# Reshaping a nanobody against a Bacteroidota dehydrogenase

The target is a dehydrogenase from Bacteroidota, possibly a single domain of the protein.

Target sequence: MFLMFGLSNDNTQSEIEQINSVLYDYIEGTANGEPDRLKRAFHKDFNLYFVKEDSLQVWSGKQYVANVKQGQKSNRIGKVLSIDYEGDAAVAKIEILMPARKRIYTDYLMLLKLNGNWKIIHKSFTFKNYPE

Starting nanobody (VHH): QVQLQESGGGLVQAGGSLRLSCVASGRIPSDTAFVWFRQAPGKERKFVAAILDGRTAYAESVKGRFTISRDNAKNTVHLQMNSLKPEDTAVYYCHSYNAGLNTSYWGKGTQVTVSS

A model of the two together, with the target as the first chain:
């Protein structure tokens, strides 16, 4: 097969692997206080969305990223549960454990591929109490 | 039905070490989270350490002294506790949670007592 595939696709990683890498920039960046990883993972127009008392709440993505302090570790562990994509759009489901607060969060993330880079543009989330 | 059994607790002098084990009876998927909690007399059960998919987290009070690990082949989770302090005295509980199965199991606990 002609080597030009090595330049454009690098023959290195699937779209799933690229998306997964961005998701772990989010997961690890929030867990370990790594703001540069969050800047790579999130689009500048990213925001968070959740329900409070049956009302839509919107949280500033810019503020969310700014609140992560370099080197400040959090007692949280995340895992990618699923990734689905088509072309330049994707959705991912993430589990975030916060054992110290006895809560389990579920994140639904939307991503777009912009200028060759996957970026998180949306997070909807919910949580439940840690099972007894 | 899964049961968790902790072992390895006991009495140890301050500065000493203990290694706790949590053995699961039955199949536990590799994507199951395990968490060690501890409960001192008269206090609430508190987070100590967690492991999921090789990723770990630690309470600040134990960071650098305790290490959690998992042996999937043996359905076993360990907590290596070094540089023990009297403040580490508690009953230590193993907990498992799997999101895909929506399952949660608690062990019965093992006592750790650190004398000064």
């Amino acid at each position: 097969m002609f080597l030009m595939f090595g330049l454009s696709n690098d023959n290195t990683q699937s779209e799933i692997e690229q998306i997964n890498s961005v998701l772990y920039d989010y997961i690890e960046g929030t867990a370990n206080g790594e703001p540069d990883r969050l800047k790579r993972a999130f689009h500048k127009d990213f925001n968070l969305y959740f329900v409070k008392e049956d009302s839509l709440q919107v949280w500033s993505g810019k503020q969310y990223v700014a609140n992560v302090k370099q080197g400040q570790k959090s007692n949280r562990i995340g895992k990618v549960l699923s990734i689905d994509y088509e072309g330049d759009a994707a959705v991912a489901k993430i589990e975030i454990l916060m054992p110290a607060r006895k809560r389990i969060y579920t994140d639904y993330l939307m991503l777009l591929k912009l200028n060759g880079n996957w970026k998180i543009i949306h997070k909807s989330f919910t949580f439940k109490n840690y099972p007894e | 039905q899964v049961q968790l059994q902790e072992s390895g607790g006991g009495l140890v002098q301050a500065g000493g070490s203990l290694r706790l084990s949590c053995v699961a009876s039955g199949r536990i998927p590799s994507d199951t989270a395990f968490v060690w909690f501890r409960q001192a007399p008269g206090k609430e059960r508190k987070f100590v350490a967690a492991i999921l998919d090789g990723r770990t987290a630690y309470a600040e009070s134990v960071k650098g002294r305790f290490t959690i690990s998992r042996d999937n082949a043996k359905n076993t989770v360990h907590l290596q506790m070094n540089s023990l302090k009297p403040e580490d005295t508690a009953v230590y509980y193993c907990h498992s949670y799997n999101a895909g199965l929506n399952t949660s199991y608690w062990g019965k606990g093992t006592q750790v007592t650190v004398s000064s």

The starting design has no reliably modeled position on the target, so none of its contacts can be assigned. All structures here are computed, and every effect on binding is a prediction drawn from them, not a measurement.

Each step alters the baseline, meaning the best design so far. Residues are numbered sequentially along each chain, not by an antibody scheme.

## Step 1: position 31

Changing D to S at position 31, in CDR1, is predicted to leave stability about the same. The substitution removes a negative charge and keeps a small polar group. Neither version has a dependable placement, so there are no contacts to compare. The baseline keeps D31.

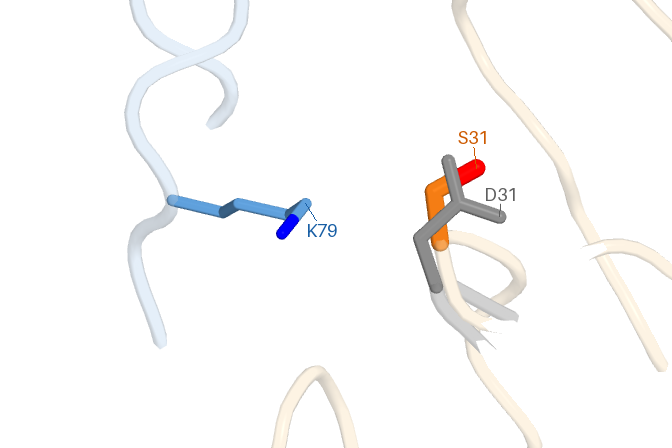
D to S at binder position 31 with target K79, showing the old side chain in gray, the new one in orange and the target in blue. The close-ups each come from a single predicted structure, whose polar contacts are dashed; only those that persist from model to model count as bonds in the text.

## Step 2: positions 33 and 104

A to L at position 33 in CDR1, together with S to A at position 104 in CDR3, is predicted to destabilize the complex. One substitution adds hydrophobic bulk and the other removes a hydroxyl. With the pose still uncertain, contacts cannot explain the loss, and both are dropped.

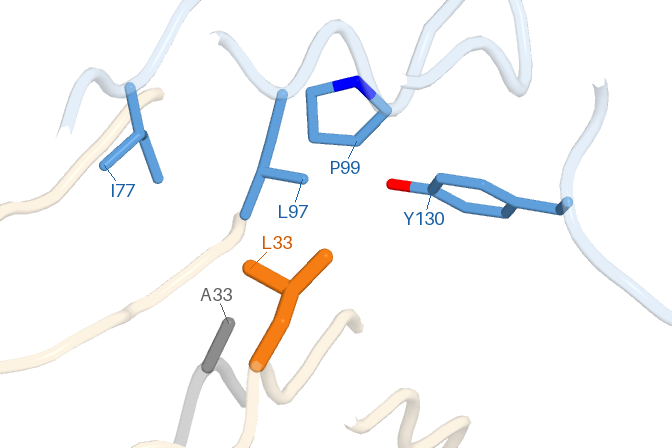
A to L at binder position 33, with target I77, L97, P99 and Y130.

## Step 3: position 35

With V to P at position 35, in CDR1, the prediction is a less stable complex. Placement is unresolved before and after. Proline restricts the backbone and lacks an amide hydrogen, so it may disturb the nanobody's own structure. Binder V35 stays.

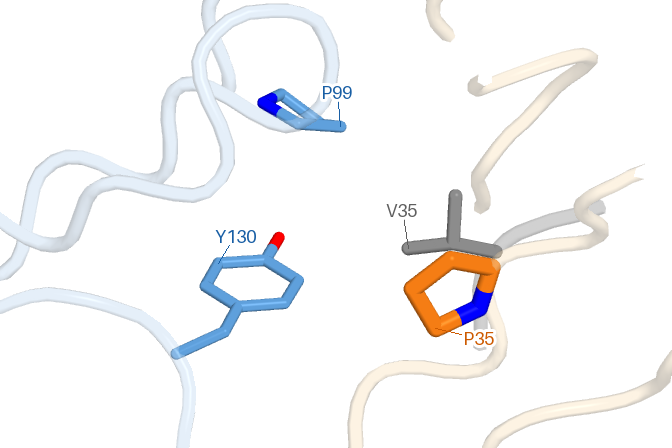
V to P at binder position 35, with target P99 and Y130.

## Step 4: positions 53 and 56

Two CDR2 substitutions, D to W at position 53 and T to W at position 56, are predicted to destabilize the complex. Large rings replace small polar side chains, yet the binder still finds no definite position. Neither tryptophan can be blamed individually, and neither is kept.

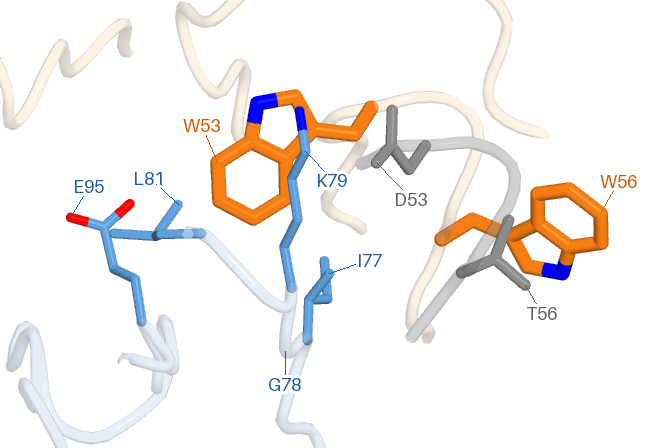
D to W at binder position 53 and T to W at position 56, with target I77, G78, K79, L81 and E95.

## Step 5: positions 53 and 55

Pairing D to Y at position 53 with R to L at position 55 lowers the predicted stability. CDR2 loses two charges and becomes more hydrophobic, but no trustworthy interface emerges to show which change matters. The starting design remains the baseline.

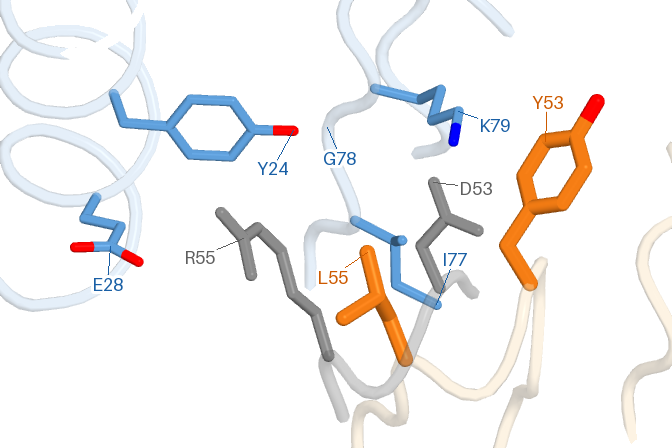
D to Y at binder position 53 and R to L at position 55, with target Y24, E28, I77, G78 and K79.

## Step 6: position 102

N to E at position 102, in CDR3, is predicted to stabilize the complex. The binder now takes a defined pose, with CDR2 against the target strand carrying I77 and K79. Binder E102 itself makes no consistent contact, so no direct interaction explains the gain. Its negative charge may suit this lysine-bearing surface, though that is only an inference. This design becomes the baseline.

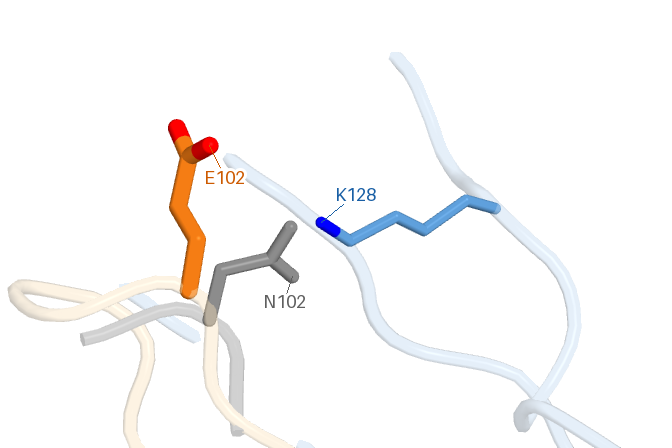
N to E at binder position 102, with target K128.

## Step 7: position 52

The substitution L to H at position 52, in CDR2, is predicted to destabilize the complex. Binder L52 rests against target I77, L97 and K79, and with histidine the pose becomes uncertain. A polar ring is probably a poorer partner for two hydrophobic residues and the hydrocarbon stem of a lysine. The leucine is retained.

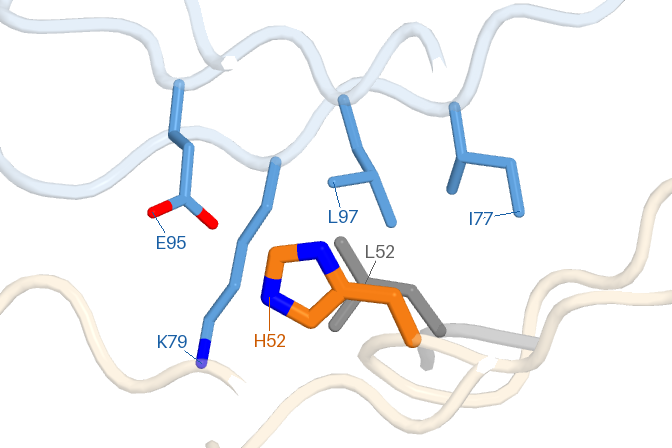
L to H at binder position 52, with target I77, K79, E95 and L97.

## Step 8: position 35

A large destabilization is predicted for V to F at position 35. In the baseline, binder V35 touches target P99, whereas the variant cannot be placed reliably. The ring may be too bulky for the space. Since proline also fared worse, this position seems to need both modest size and ordinary backbone geometry. Valine stays.

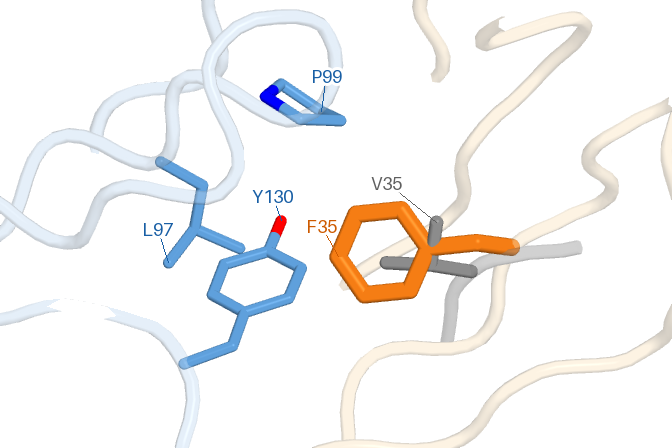
V to F at binder position 35, with target L97, P99 and Y130.

## Step 9: position 53

D to E at position 53 makes little difference to predicted stability. Binder D53 only grazes target K79, and the longer glutamate brushes both K79 and target Y24. The charge is preserved and the extra reach adds no firm interaction, which plausibly explains the neutral result. The baseline keeps D53.

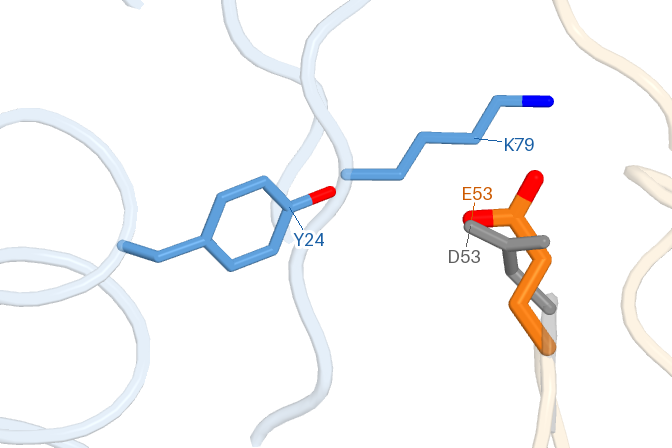
D to E at binder position 53, with target Y24 and K79.

## Step 10: positions 31 and 51

Combining D to Y at position 31 in CDR1 with I to V at position 51 in CDR2 is predicted to destabilize the complex strongly. Binder D31 lies against target K79, while binder I51 has only a glancing contact with target I77. The variant loses its defined pose.

Serine was tolerated at position 31, albeit in an unplaced design, so tyrosine's bulk may matter more than the lost charge. The shorter residue at 51 could also be responsible. Both are discarded.

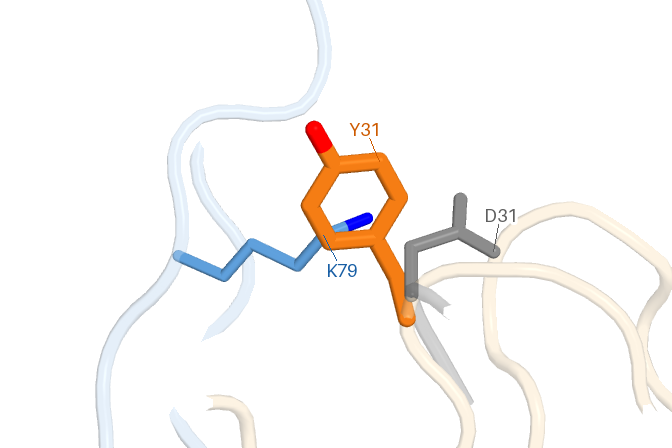
D to Y at binder position 31, with target K79.

## Step 11: position 50

A to I at position 50, in CDR2, is predicted to stabilize the complex greatly. The alanine scarcely reaches target I77 and P99, whereas isoleucine settles against both and also meets target L97. It appears to fill an underoccupied hydrophobic space, burying more nonpolar surface.

Elsewhere, binder H95 gains a hydrogen bond to target Y130 and a contact with target P131, suggesting a better fit beyond the substituted site. I50 joins E102 in the baseline.

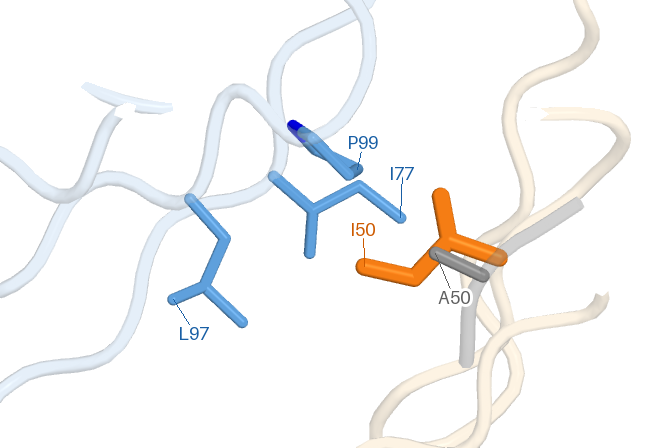
A to I at binder position 50, with target I77, L97 and P99.

## Step 12: position 97

For Y to V at position 97, in CDR3, predicted stability falls sharply. Binder Y97 hydrogen-bonds to target E95 and nestles against target L97, I104 and P131. With valine, no dependable pose remains. Valine has neither the ring's reach nor its hydroxyl, so it probably gives up both kinds of interaction. The tyrosine stays.

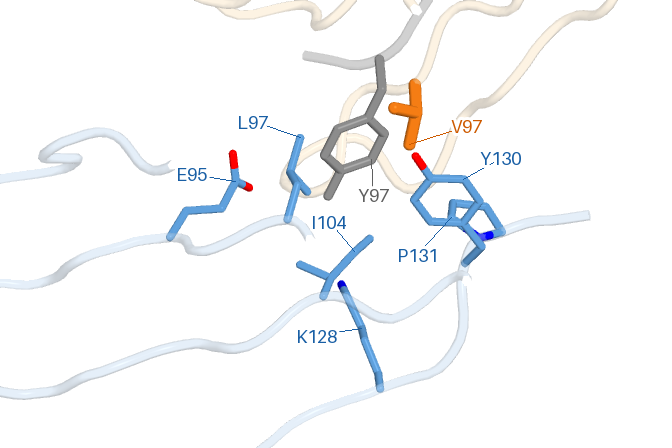
Y to V at binder position 97, with target E95, L97, I104, K128, Y130 and P131.

## Step 13: positions 50 and 97

I to G at position 50 plus Y to F at position 97 is predicted to destabilize the complex severely. Glycine removes the side chain that covers target I77, L97 and P99. Phenylalanine keeps the ring but lacks a hydroxyl to offer target E95. The pose is no longer clear, and the pairing leaves the value of that hydroxyl undetermined. The baseline is unchanged.

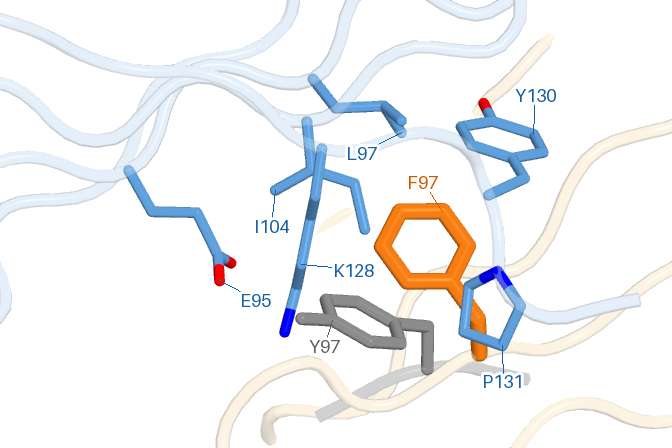
Y to F at binder position 97, with target E95, L97, I104, K128, Y130 and P131.

## Step 14: positions 98 and 99

In CDR3, N to V at position 98 and A to Y at position 99 are together predicted to stabilize the complex. Binder N98 only skims target K79, and its replacement has no lasting contact. Binder A99 hardly meets target E95, but Y99 spreads across target I77, G78, K79, E95 and L97 and hydrogen-bonds to the I77 backbone.

The surrounding interface shifts. Binder D53 gains a salt bridge to target K79, binder Y97 now leans on target E95, and the backbone of binder G100 hydrogen-bonds to that same glutamate. In exchange, binder D31 loses its backbone hydrogen bond to K79, and binder V35 and I50 lose contact with target P99.

The contacts suggest that the new tyrosine contributes, but valine could help by shaping the loop, and neither is tested alone. Both enter the baseline.

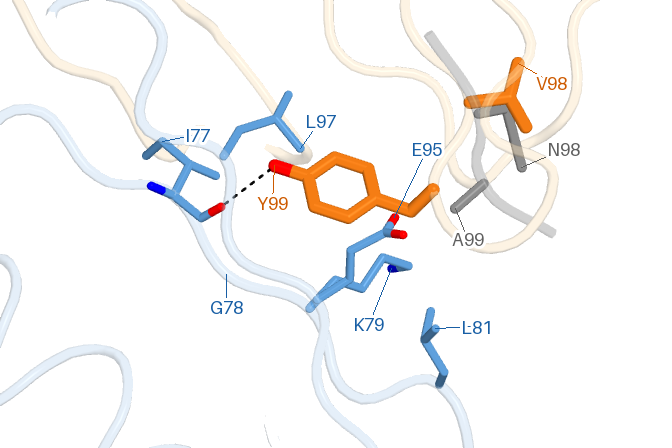
N to V at binder position 98 and A to Y at position 99, with target I77, G78, K79, L81, E95 and L97.

## Step 15: positions 50 and 97

A much less stable complex is predicted from I to F at position 50 with Y to M at position 97. The variant has no well-defined placement. Phenylalanine may overfill the space that isoleucine occupies beside target I77 and L97. Methionine lacks both the flat ring and the hydroxyl with which binder Y97 engages target E95, L97, I104 and P131. Either could account for the loss, and neither is carried forward.

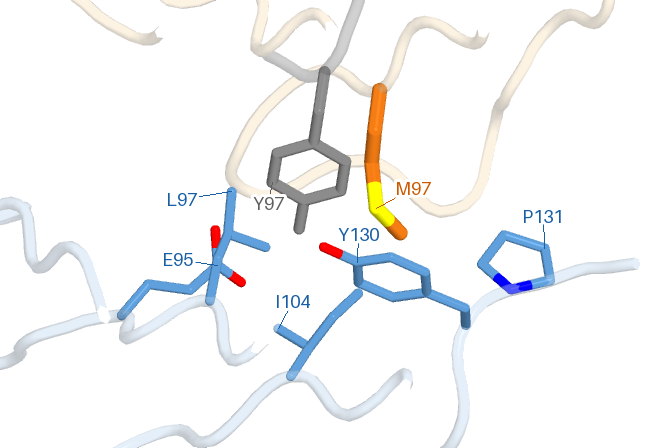
Y to M at binder position 97, with target E95, L97, I104, Y130 and P131.

## Step 16: positions 97 and 99

Y to V at position 97 alongside Y to G at position 99 is predicted to destabilize the complex markedly. Both rings over target E95 and L97 disappear, as do the side chains that hydrogen-bond to E95 and the target I77 backbone. The pose becomes indeterminate. Valine at 97 was already very costly alone, so this says little about position 99 by itself. The baseline keeps both tyrosines.

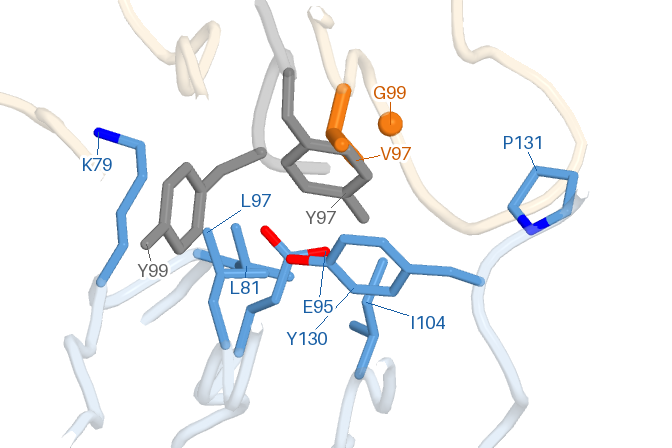
Y to V at binder position 97 and Y to G at position 99, with target K79, L81, E95, L97, I104, Y130 and P131.

## Step 17: positions 55 and 97

R to Y at position 55, combined with Y to S at position 97, brings a steep drop in predicted stability. Binder R55 forms a salt bridge with target E28, lies along target I77 and hydrogen-bonds to the target G78 backbone. Tyrosine cannot supply its charge. Serine at 97 keeps a hydroxyl, but on a side chain probably too short to replace the ring's contacts. The variant cannot be placed with confidence, the two effects cannot be separated, and both substitutions are dropped.

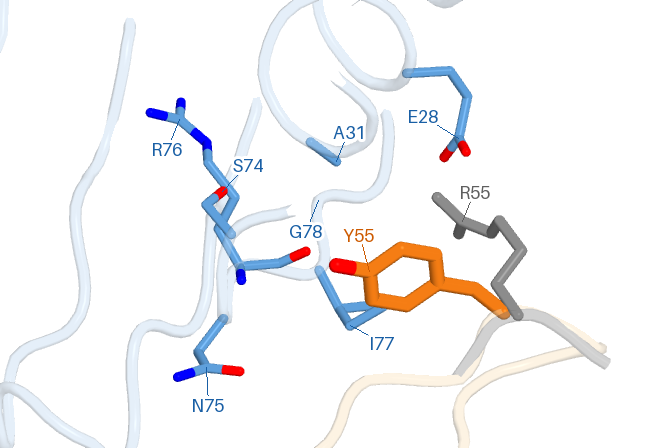
R to Y at binder position 55, with the variant laid onto the earlier design's pose beside target E28, S74, N75, R76, I77 and G78.

## The resulting design

The best design is the baseline from step 14, carrying I50, V98, Y99 and E102. It has a confidently modeled interface and is predicted to form a far more stable complex than the starting nanobody.

Final sequence: QVQLQESGGGLVQAGGSLRLSCVASGRIPSDTAFVWFRQAPGKERKFVAIILDGRTAYAESVKGRFTISRDNAKNTVHLQMNSLKPEDTAVYYCHSYVYGLETSYWGKGTQVTVSS

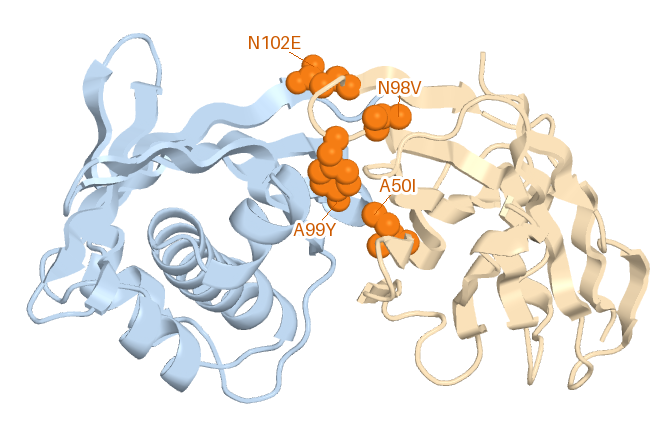
The whole final complex, with the target in pale blue, the binder in pale orange and side chains that differ from the start as orange spheres.

## What this target wants from a binder

The predictions favor covering the hydrophobic strand residues I77 and L97 of the target with well-sized aliphatic side chains. Binder I50 and L52 do this, with binder A57 also against I77. Isoleucine is favored over alanine at 50, and leucine over histidine at 52.

In CDR3, the models favor tyrosines, which combine broad packing with hydrogen bonding. Binder Y97 bonds to target E95 and reaches target L97, I104 and P131. Binder Y99, supported only as a pair with V98, spans target I77 to K79 as well as E95 and L97.

Complementary charges surround this center. Binder D31 and D53 pair with target K79, binder R55 with target E28, and binder E44 with target K102. Binder E102 pairs with target K128 in the final model, although it also sits near the like charge of target E95.

Untested positions extend the modeled interface. Framework F37 and F47 of the binder flank target P99, while binder H95 and W106 hydrogen-bond to target Y130 and the E132 backbone, respectively.

The predictions argue against proline or phenylalanine at binder position 35, histidine at 52 and valine at 97. Every other replacement of Y97 also fares much worse, though always with a second substitution. Added bulk is favored where a small side chain falls just short of the target, and is no general route to stronger predicted binding.